# Nanobody variants against a c-type cytochrome

Target, a c-type cytochrome from Pseudomonadota: MRFALGAAVLIVVSGRLLASDADGQAALELGKDVFTSLAEPRCSVCHTLADAGAAGKVGPSLDEQQPTEDDVKLSIMEGGGVMPPYAGILTPEQIDAVAKYVSSVAGKTQ

Starting nanobody: QVQLVESGGGLVQPGGSLRLSCAASRSTISGDIVGWYRQAPGKERESVASHFTPTLTKYADSVKGRFTISRDNAKNTVYLQMNSLKPEDTAVYYCTTLDLETGELSWGQGTQVTVSS

Computed backbone of the complex, before any changes:
Amino acid sequence: MRFALGAAVLIVVSGRLLASDADGQAALELGKDVFTSLAEPRCSVCHTLADAGAAGKVGPSLDEQQPTEDDVKLSIMEGGGVMPPYAGILTPEQIDAVAKYVSSVAGKTQ
Amino acid sequence: QVQLVESGGGLVQPGGSLRLSCAASRSTISGDIVGWYRQAPGKERESVASHFTPTLTKYADSVKGRFTISRDNAKNTVYLQMNSLKPEDTAVYYCTTLDLETGELSWGQGTQVTVSS
């Protein structure tokens, strides 16, 4: 029972850790997808972000700014100039995902 | 490359109205984000109005309720209706378009608006 329970606990813990890593990776993948294709207009058209292969120059370079997650979220929600406000266009999940993605990869080479 | 030409500026008294036009040529702008910026003497250029979709426009707080951006895709033209004009609206007004496929932001040459008694 201890070894069987321990094995079940290890399987459950490993499954939960794998699911947690998979959930985190899925959120980053969604964020990248929002950045490159799901947002209309695509963030990549206007912003530089090397991880996404984006070299847009209309908006500020995100690799140079290295914004926090909260800064990205606020900017996406409110827009500015030719950047539309995405509140009500993207879902809250999509906004959270792209904010997490950008803040985690900005300024990180390759 | 799109070419943009603004017209409709001029001298107007406070409380008056003007309608600016921005004719595009060499390319259609129907799929583009379009906008109006202005630059007053001694100030930085600022966004006045942006048209993102038929149902999503945004205005500077200083012009909200007085200015209306619109476009006529059949004429490849962008408009700015300016009502209840104030002396602080005096500026050179620029039309802009953003090509969403290329990321190219294009500017017109500007049209002067002067609001003075």

The site centers on the target loop from Gly81 to Pro85. Nanobody Ile33, Phe52 and Leu56 rest against it, while Ser50 and Lys58 hydrogen-bond to the backbones of target Gly81 and Glu78. The nanobody's CDR3 loop reaches target Pro41, Cys46, Val58 and Val82.

None of these nanobodies has been made or assayed, so all structures and binding effects are predictions. Numbering is sequential along each chain. Every variant mutates the nanobody and is compared with the parent, the best design so far.

## Variant 1

With aspartate 32 to asparagine and leucine 98 to valine, predicted affinity rises sharply. In CDR3, the shorter Val98 gives up target Cys46 but keeps Val58 and Val82. CDR1 position 32 has no stable contact before or after. The contacts do not explain the gain or apportion it, and both mutations carry forward.

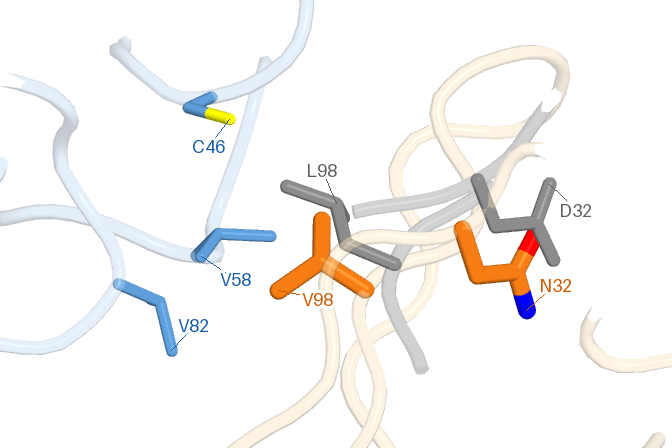
Asn32 and Val98 with target Cys46, Val58 and Val82; old side chains are gray, new ones orange and target residues blue. Here and below, any dashes link polar atoms that lie close in one sampled model; the text goes by what most predictions agree on, which may be fewer bonds.

## Variant 2

Glycine 103 to methionine plus leucine 105 to tryptophan is expected to reduce affinity greatly. These CDR3 positions only graze the target in the parent; now Met103 meets target Val45, and Trp105 meets Val58 and Val82. However, the parent's hydrogen bond from framework Tyr37 to the target Val82 backbone disappears, suggesting that the bulk disturbs the fit.

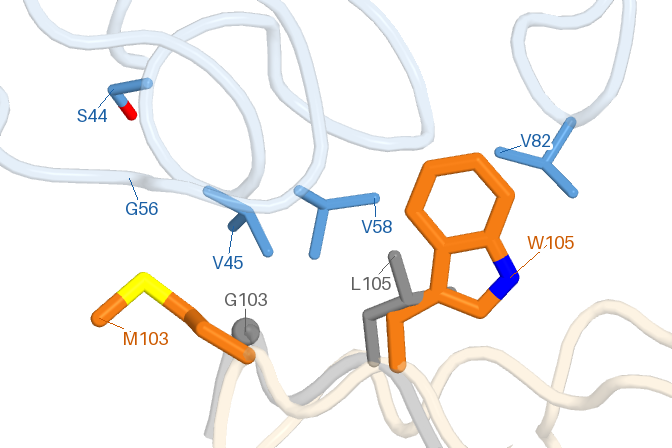
Met103 and Trp105 with target Val45, Val58 and Val82.

## Variant 3

After leucine 56 to tyrosine and leucine 105 to glutamate, predicted affinity falls steeply. No reliable binding geometry emerges. In the parent, CDR2 Leu56 lies on target Pro85 and Leu105 brushes Val58, nonpolar spots that may disfavor more polar replacements.

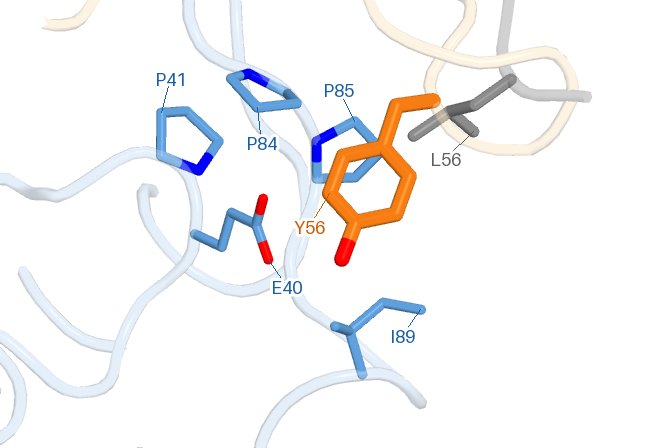
Tyr56 with target Pro84, Pro85 and Ile89.

## Variant 4

Isoleucine 33 to leucine with leucine 100 to proline brings a large fall in predicted affinity. The pose becomes uncertain, leaving the parent's contacts unconfirmed: CDR1 Ile33 on target Val82 and CDR3 Leu100 on Pro41. Altered branching or proline's backbone constraint could be responsible.

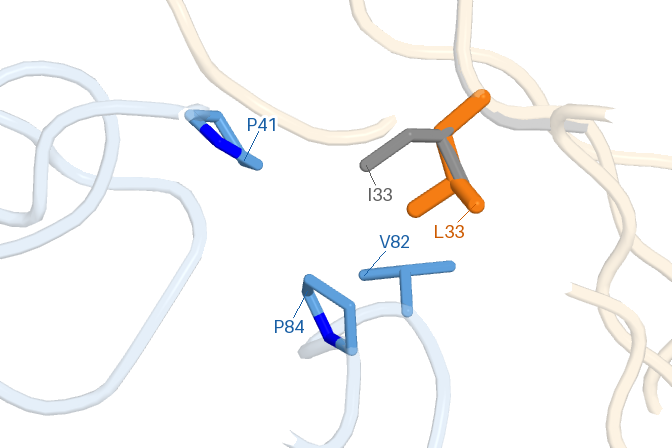
Leu33, overlaid on the parent's pose, with target Pro41, Val82 and Pro84.

## Variant 5

Combining leucine 56 to lysine and valine 98 to phenylalanine should greatly reduce predicted affinity. The nanobody cannot be placed reliably. Lysine brings charge to the contact with target Pro85, and phenylalanine may be too large beside Val58 and Val82.

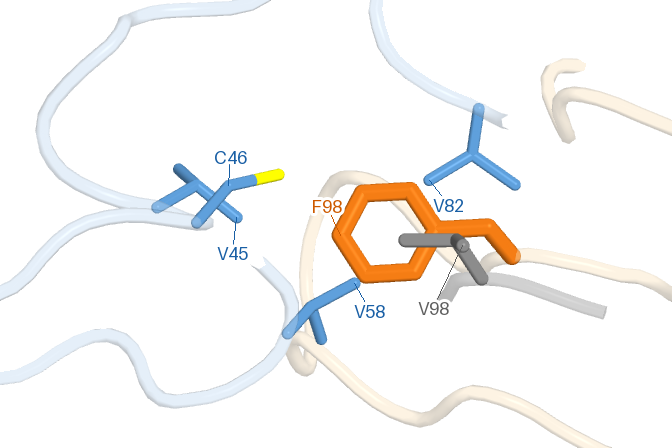
Phe98 with target Val45, Cys46, Val58 and Val82.

## Variant 6

For serine 50 to leucine with leucine 56 to tyrosine, predicted affinity falls far below the parent's. In CDR2, Leu50 touches target Gly81 and Val82 but lacks the hydroxyl that bonded to the Gly81 backbone. Tyr56 retains target Pro85, while Ile33 loses Val82. Trading a hydrogen bond for bulk plausibly contributes.

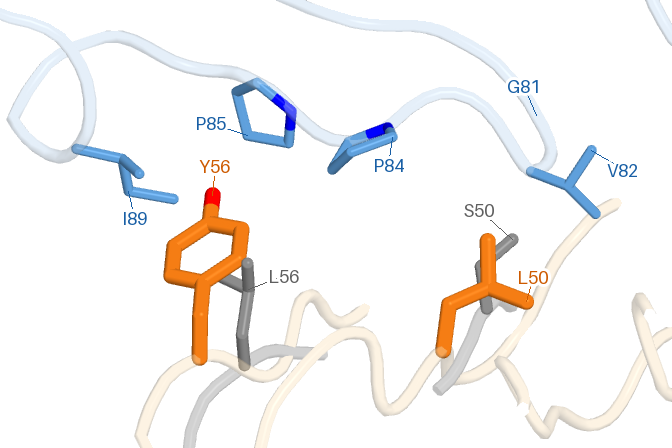
Leu50 and Tyr56 with target Gly81, Val82 and Pro85.

## Variant 7

Isoleucine 33 to proline and leucine 56 to aspartate together are expected to reduce affinity severely. There is no dependable pose to inspect. Proline may distort CDR1 beside target Val82, and aspartate is a poor chemical match for the nonpolar ring of Pro85.

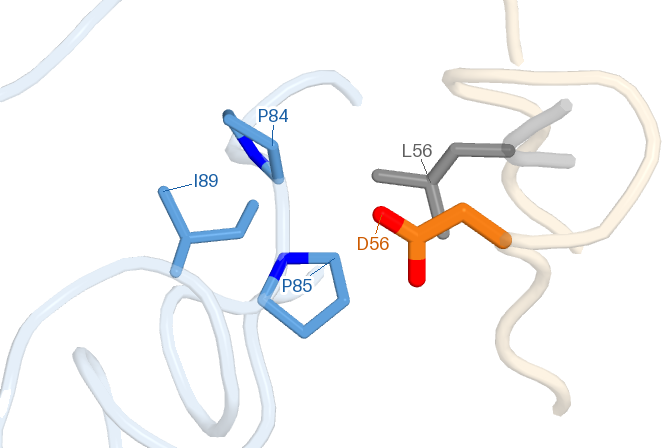
Asp56 with target Pro84, Pro85 and Ile89.

## Variant 8

With leucine 100 to asparagine, predicted affinity falls. Asn100 still sits on target Pro41, and neighboring Glu101 gains a backbone hydrogen bond with target Arg42. A polar amide probably covers proline less favorably than leucine does.

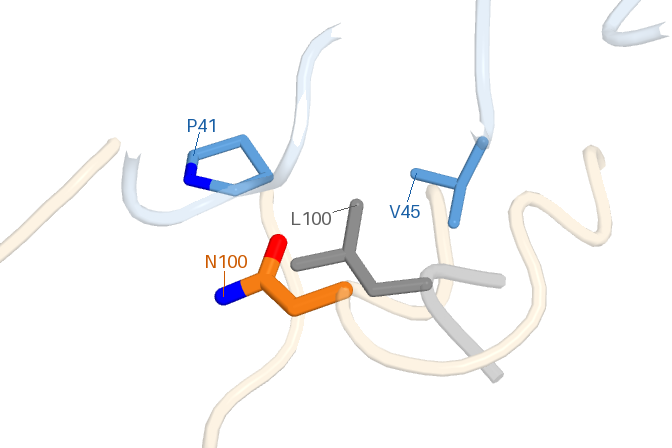
Asn100 with target Pro41 and Val45.

## Variant 9

Valine 98 to glutamate alongside leucine 100 to isoleucine sends predicted affinity sharply down. The binding mode is unresolved. Isoleucine preserves the hydrophobic character facing target Pro41, whereas glutamate could bury a charge against Val58 and Val82.

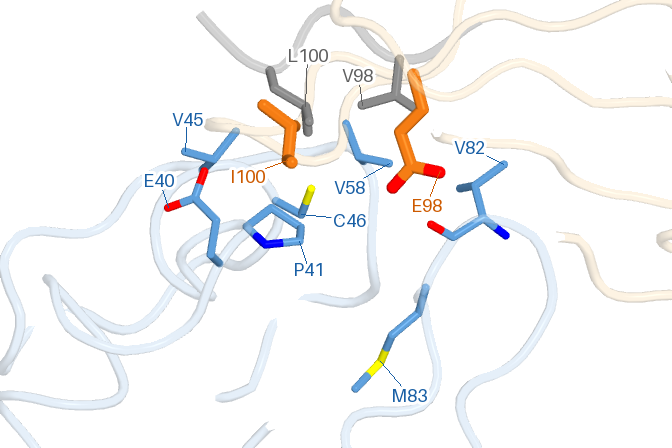
Glu98 and Ile100, overlaid on the parent's pose, with target Pro41, Val58 and Val82.

## Variant 10

Glutamate 104 to arginine leaves predicted affinity about level. This CDR3 glutamate has no persistent contact, and arginine only skims target Val58, so charge here seems to matter little. The parent keeps Glu104.

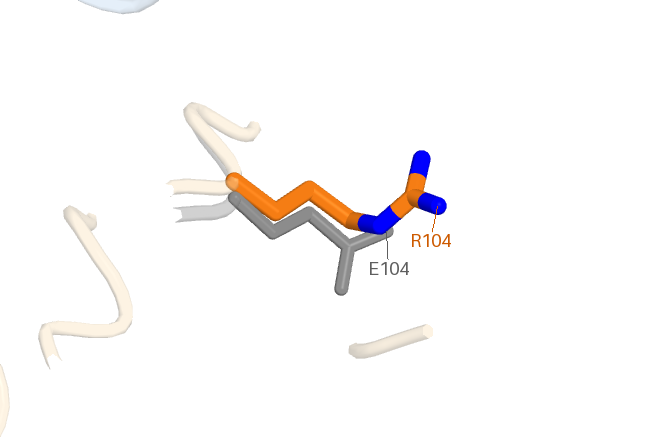
Arg104, with no target residue near enough to draw.

## Variant 11

Threonine 96 to glycine with leucine 105 to alanine is expected to reduce affinity substantially. CDR3 position 96 loses its light touch on target Val82, while Ala105 still grazes Val58. Nanobody Ile33 leaves target Val82, and Lys58 gains Pro85. The trimmed side chains may have been supporting the binding surface.

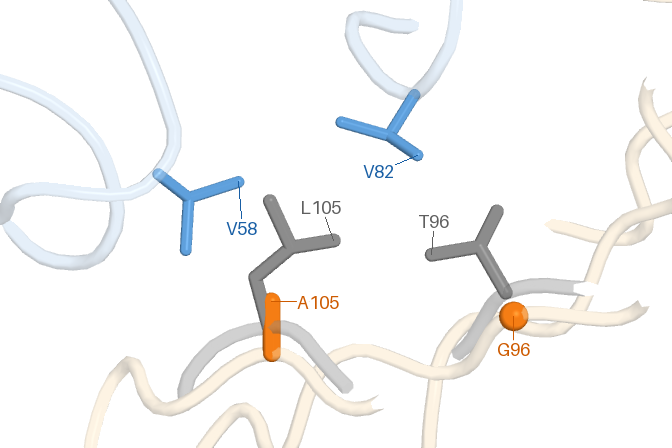
Gly96 and Ala105 with target Val58 and Val82.

## Variant 12

On changing phenylalanine 52 to leucine, predicted affinity falls heavily. The CDR2 ring spans target Val82 through Pro85, but leucine reaches only Val82 and Pro84. Tyr37 also loses its hydrogen bond, and Lys58 picks up target Pro85 without making up the loss. This stretch appears to need a broad, flat partner.

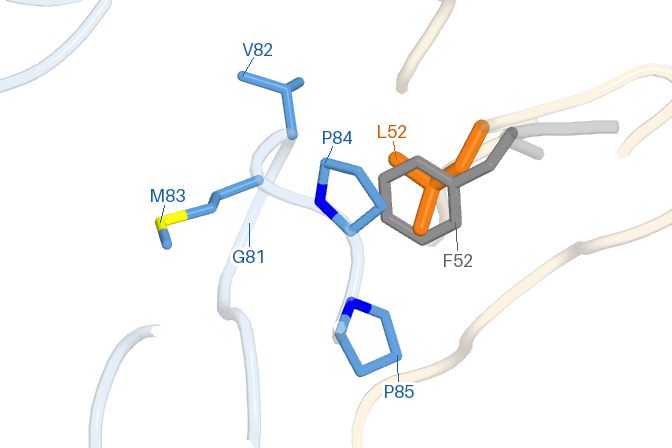
Leu52 with target Gly81 through Pro85.

## Variant 13

Glycine 103 to isoleucine is expected to reduce affinity. Light contact with target Val45 and Val58 gives way to firmer packing on Val45 alone. As with methionine, the added side chain may crowd the site or restrict a backbone shape that glycine allows.

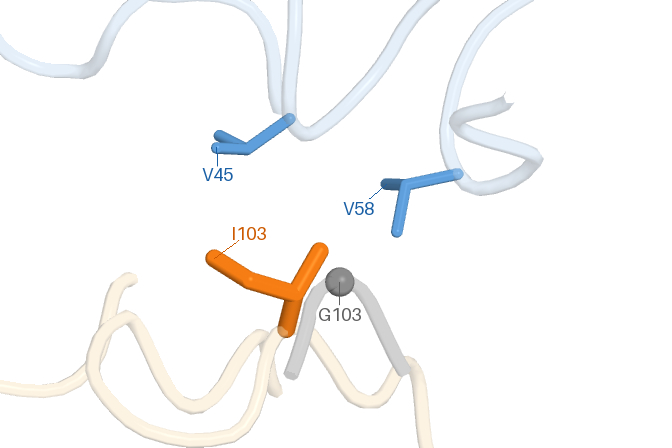
Ile103 with target Val45 and Val58.

## Variant 14

With phenylalanine 52 to tyrosine, predicted affinity holds roughly steady. Tyr52 preserves the ring's packing and adds hydrogen bonds to the backbones of target Gly81 and Met83. These may merely repay the cost of stripping water from the hydroxyl. Phe52 stays.

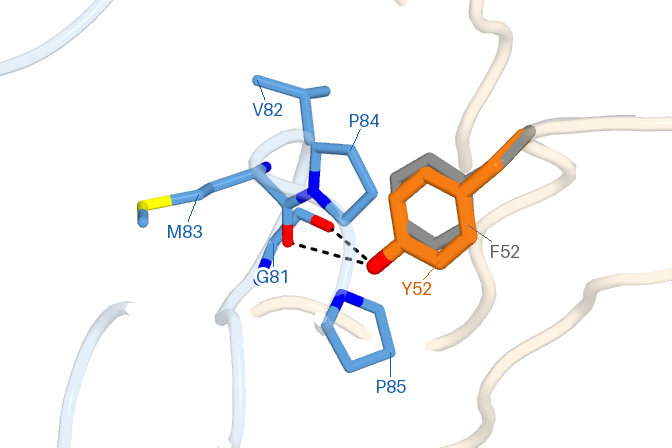
Tyr52 with target Gly81 through Pro85.

## Variant 15

For leucine 100 to isoleucine alone, predicted affinity rises. Ile100 keeps target Pro41, and Glu101 gains a salt bridge with target Arg42. Branching nearer the backbone may position the loop for that pairing. This variant becomes the parent, and it points to Glu98 as the likely liability in variant 9.

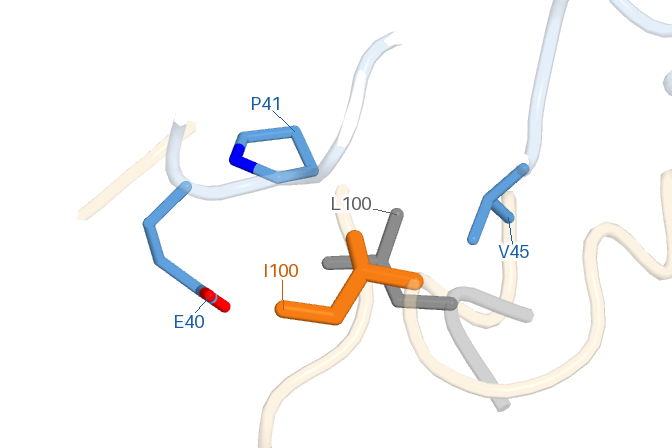
Ile100 with target Glu40, Pro41 and Val45.

## Variant 16

Glycine 103 to glutamine causes a steep fall in predicted affinity. Gln103 and Ile100 both settle against target Val45, but the salt bridge from Glu101 to target Arg42 breaks. Again, a side chain here seems to disturb CDR3.

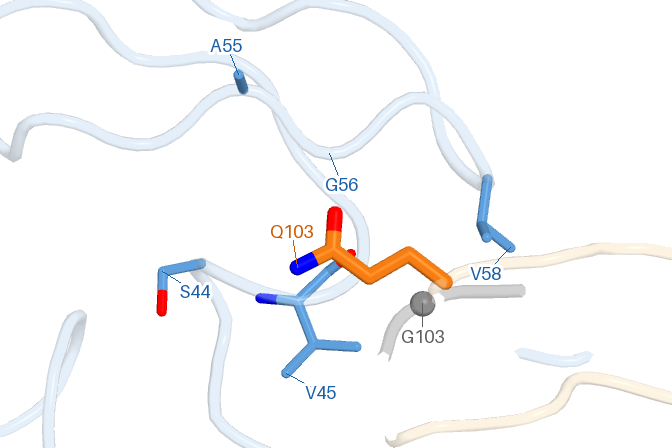
Gln103 with target Ser44, Val45 and Val58.

## Variant 17

Isoleucine 100 to tryptophan is expected to reduce affinity. The larger ring covers target Glu40 as well as Pro41, and Glu101 adds a backbone hydrogen bond with Arg42. These extra contacts do not account for the decline.

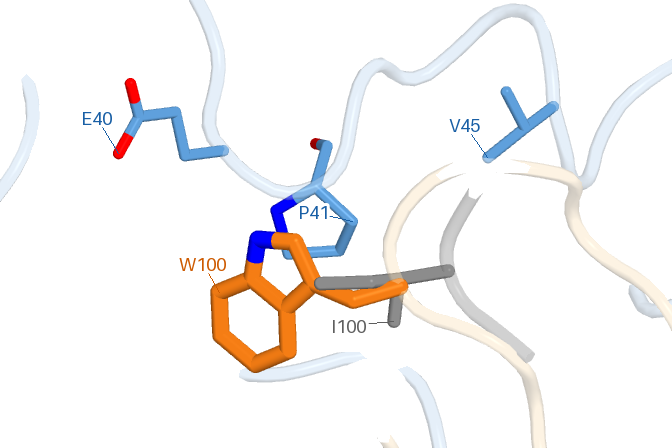
Trp100 with target Glu40, Pro41 and Val45.

## Variant 18

When leucine 56 to tyrosine joins isoleucine 100 to alanine, predicted affinity falls markedly. Tyr56 stays on target Pro85, but Ala100 hardly reaches Pro41 and Val45. Glu101 exchanges its salt bridge with target Arg42 for a backbone hydrogen bond. A looser CDR3 is a plausible cause, though tyrosine may contribute.

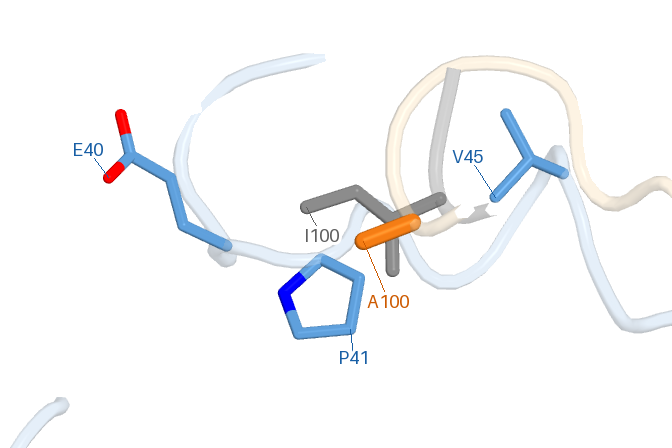
Ala100 with target Glu40, Pro41 and Val45.

## Variant 19

Phenylalanine 52 to valine plus isoleucine 100 to phenylalanine is expected to reduce affinity drastically. No trustworthy pose results. The pair echoes earlier losses, removing the ring from target Val82 through Pro85 and adding bulk at Pro41.

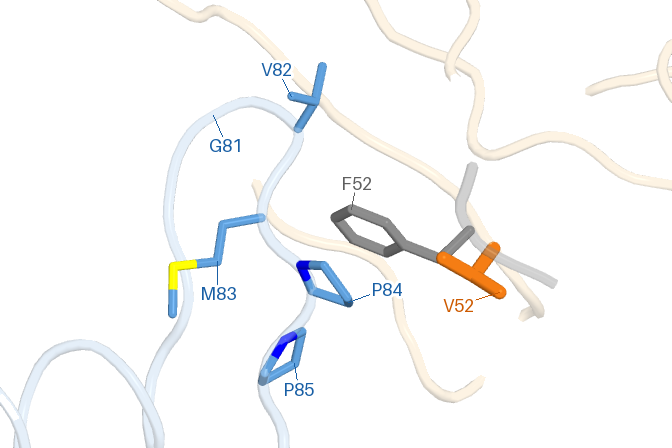
Val52 with target Gly81 through Pro85.

## The final design and what the target favors

Variant 15 is the best overall, carrying Asn32, Val98 and Ile100. Its interface is modelled with confidence, and its predicted affinity is far above the starting nanobody's.

Final nanobody: QVQLVESGGGLVQPGGSLRLSCAASRSTISGNIVGWYRQAPGKERESVASHFTPTLTKYADSVKGRFTISRDNAKNTVYLQMNSLKPEDTAVYYCTTVDIETGELSWGQGTQVTVSS

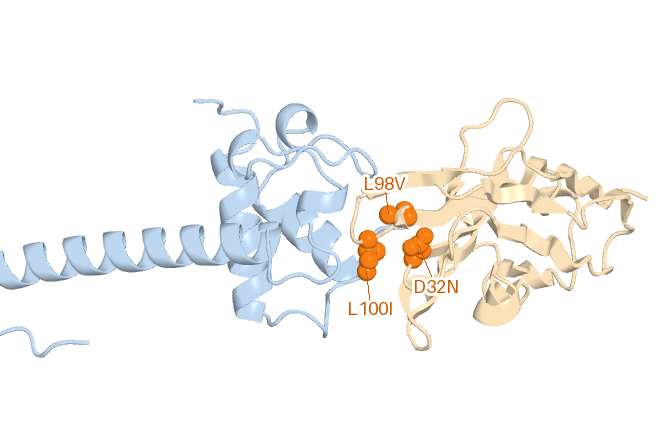
The final complex, with the target pale blue, the nanobody pale orange and the side chains changed from the start as orange spheres.

The predictions favor an aromatic ring at nanobody position 52, phenylalanine or tyrosine, across target Val82 through Pro85. Aliphatic residues complete the packing: Ile33 on target Val82, Leu56 on Pro85, Val98 on Val58 and Val82, and Ile100 on Pro41. Nanobody Tyr37, Ser50 and Lys58 supply hydrogen bonds to the target backbone. Glu101 pairs with target Arg42, although it also sits near the like charge of Glu40.

The predictions disfavor losing the ring at 52, replacing Gly103, or putting a polar or oversized residue at 100. On the weaker evidence of paired mutations, they also discourage proline at 33 or 100, charge or bulk at 56, 98 or 105, losing the Ser50 hydroxyl, and trimming Thr96 and Leu105.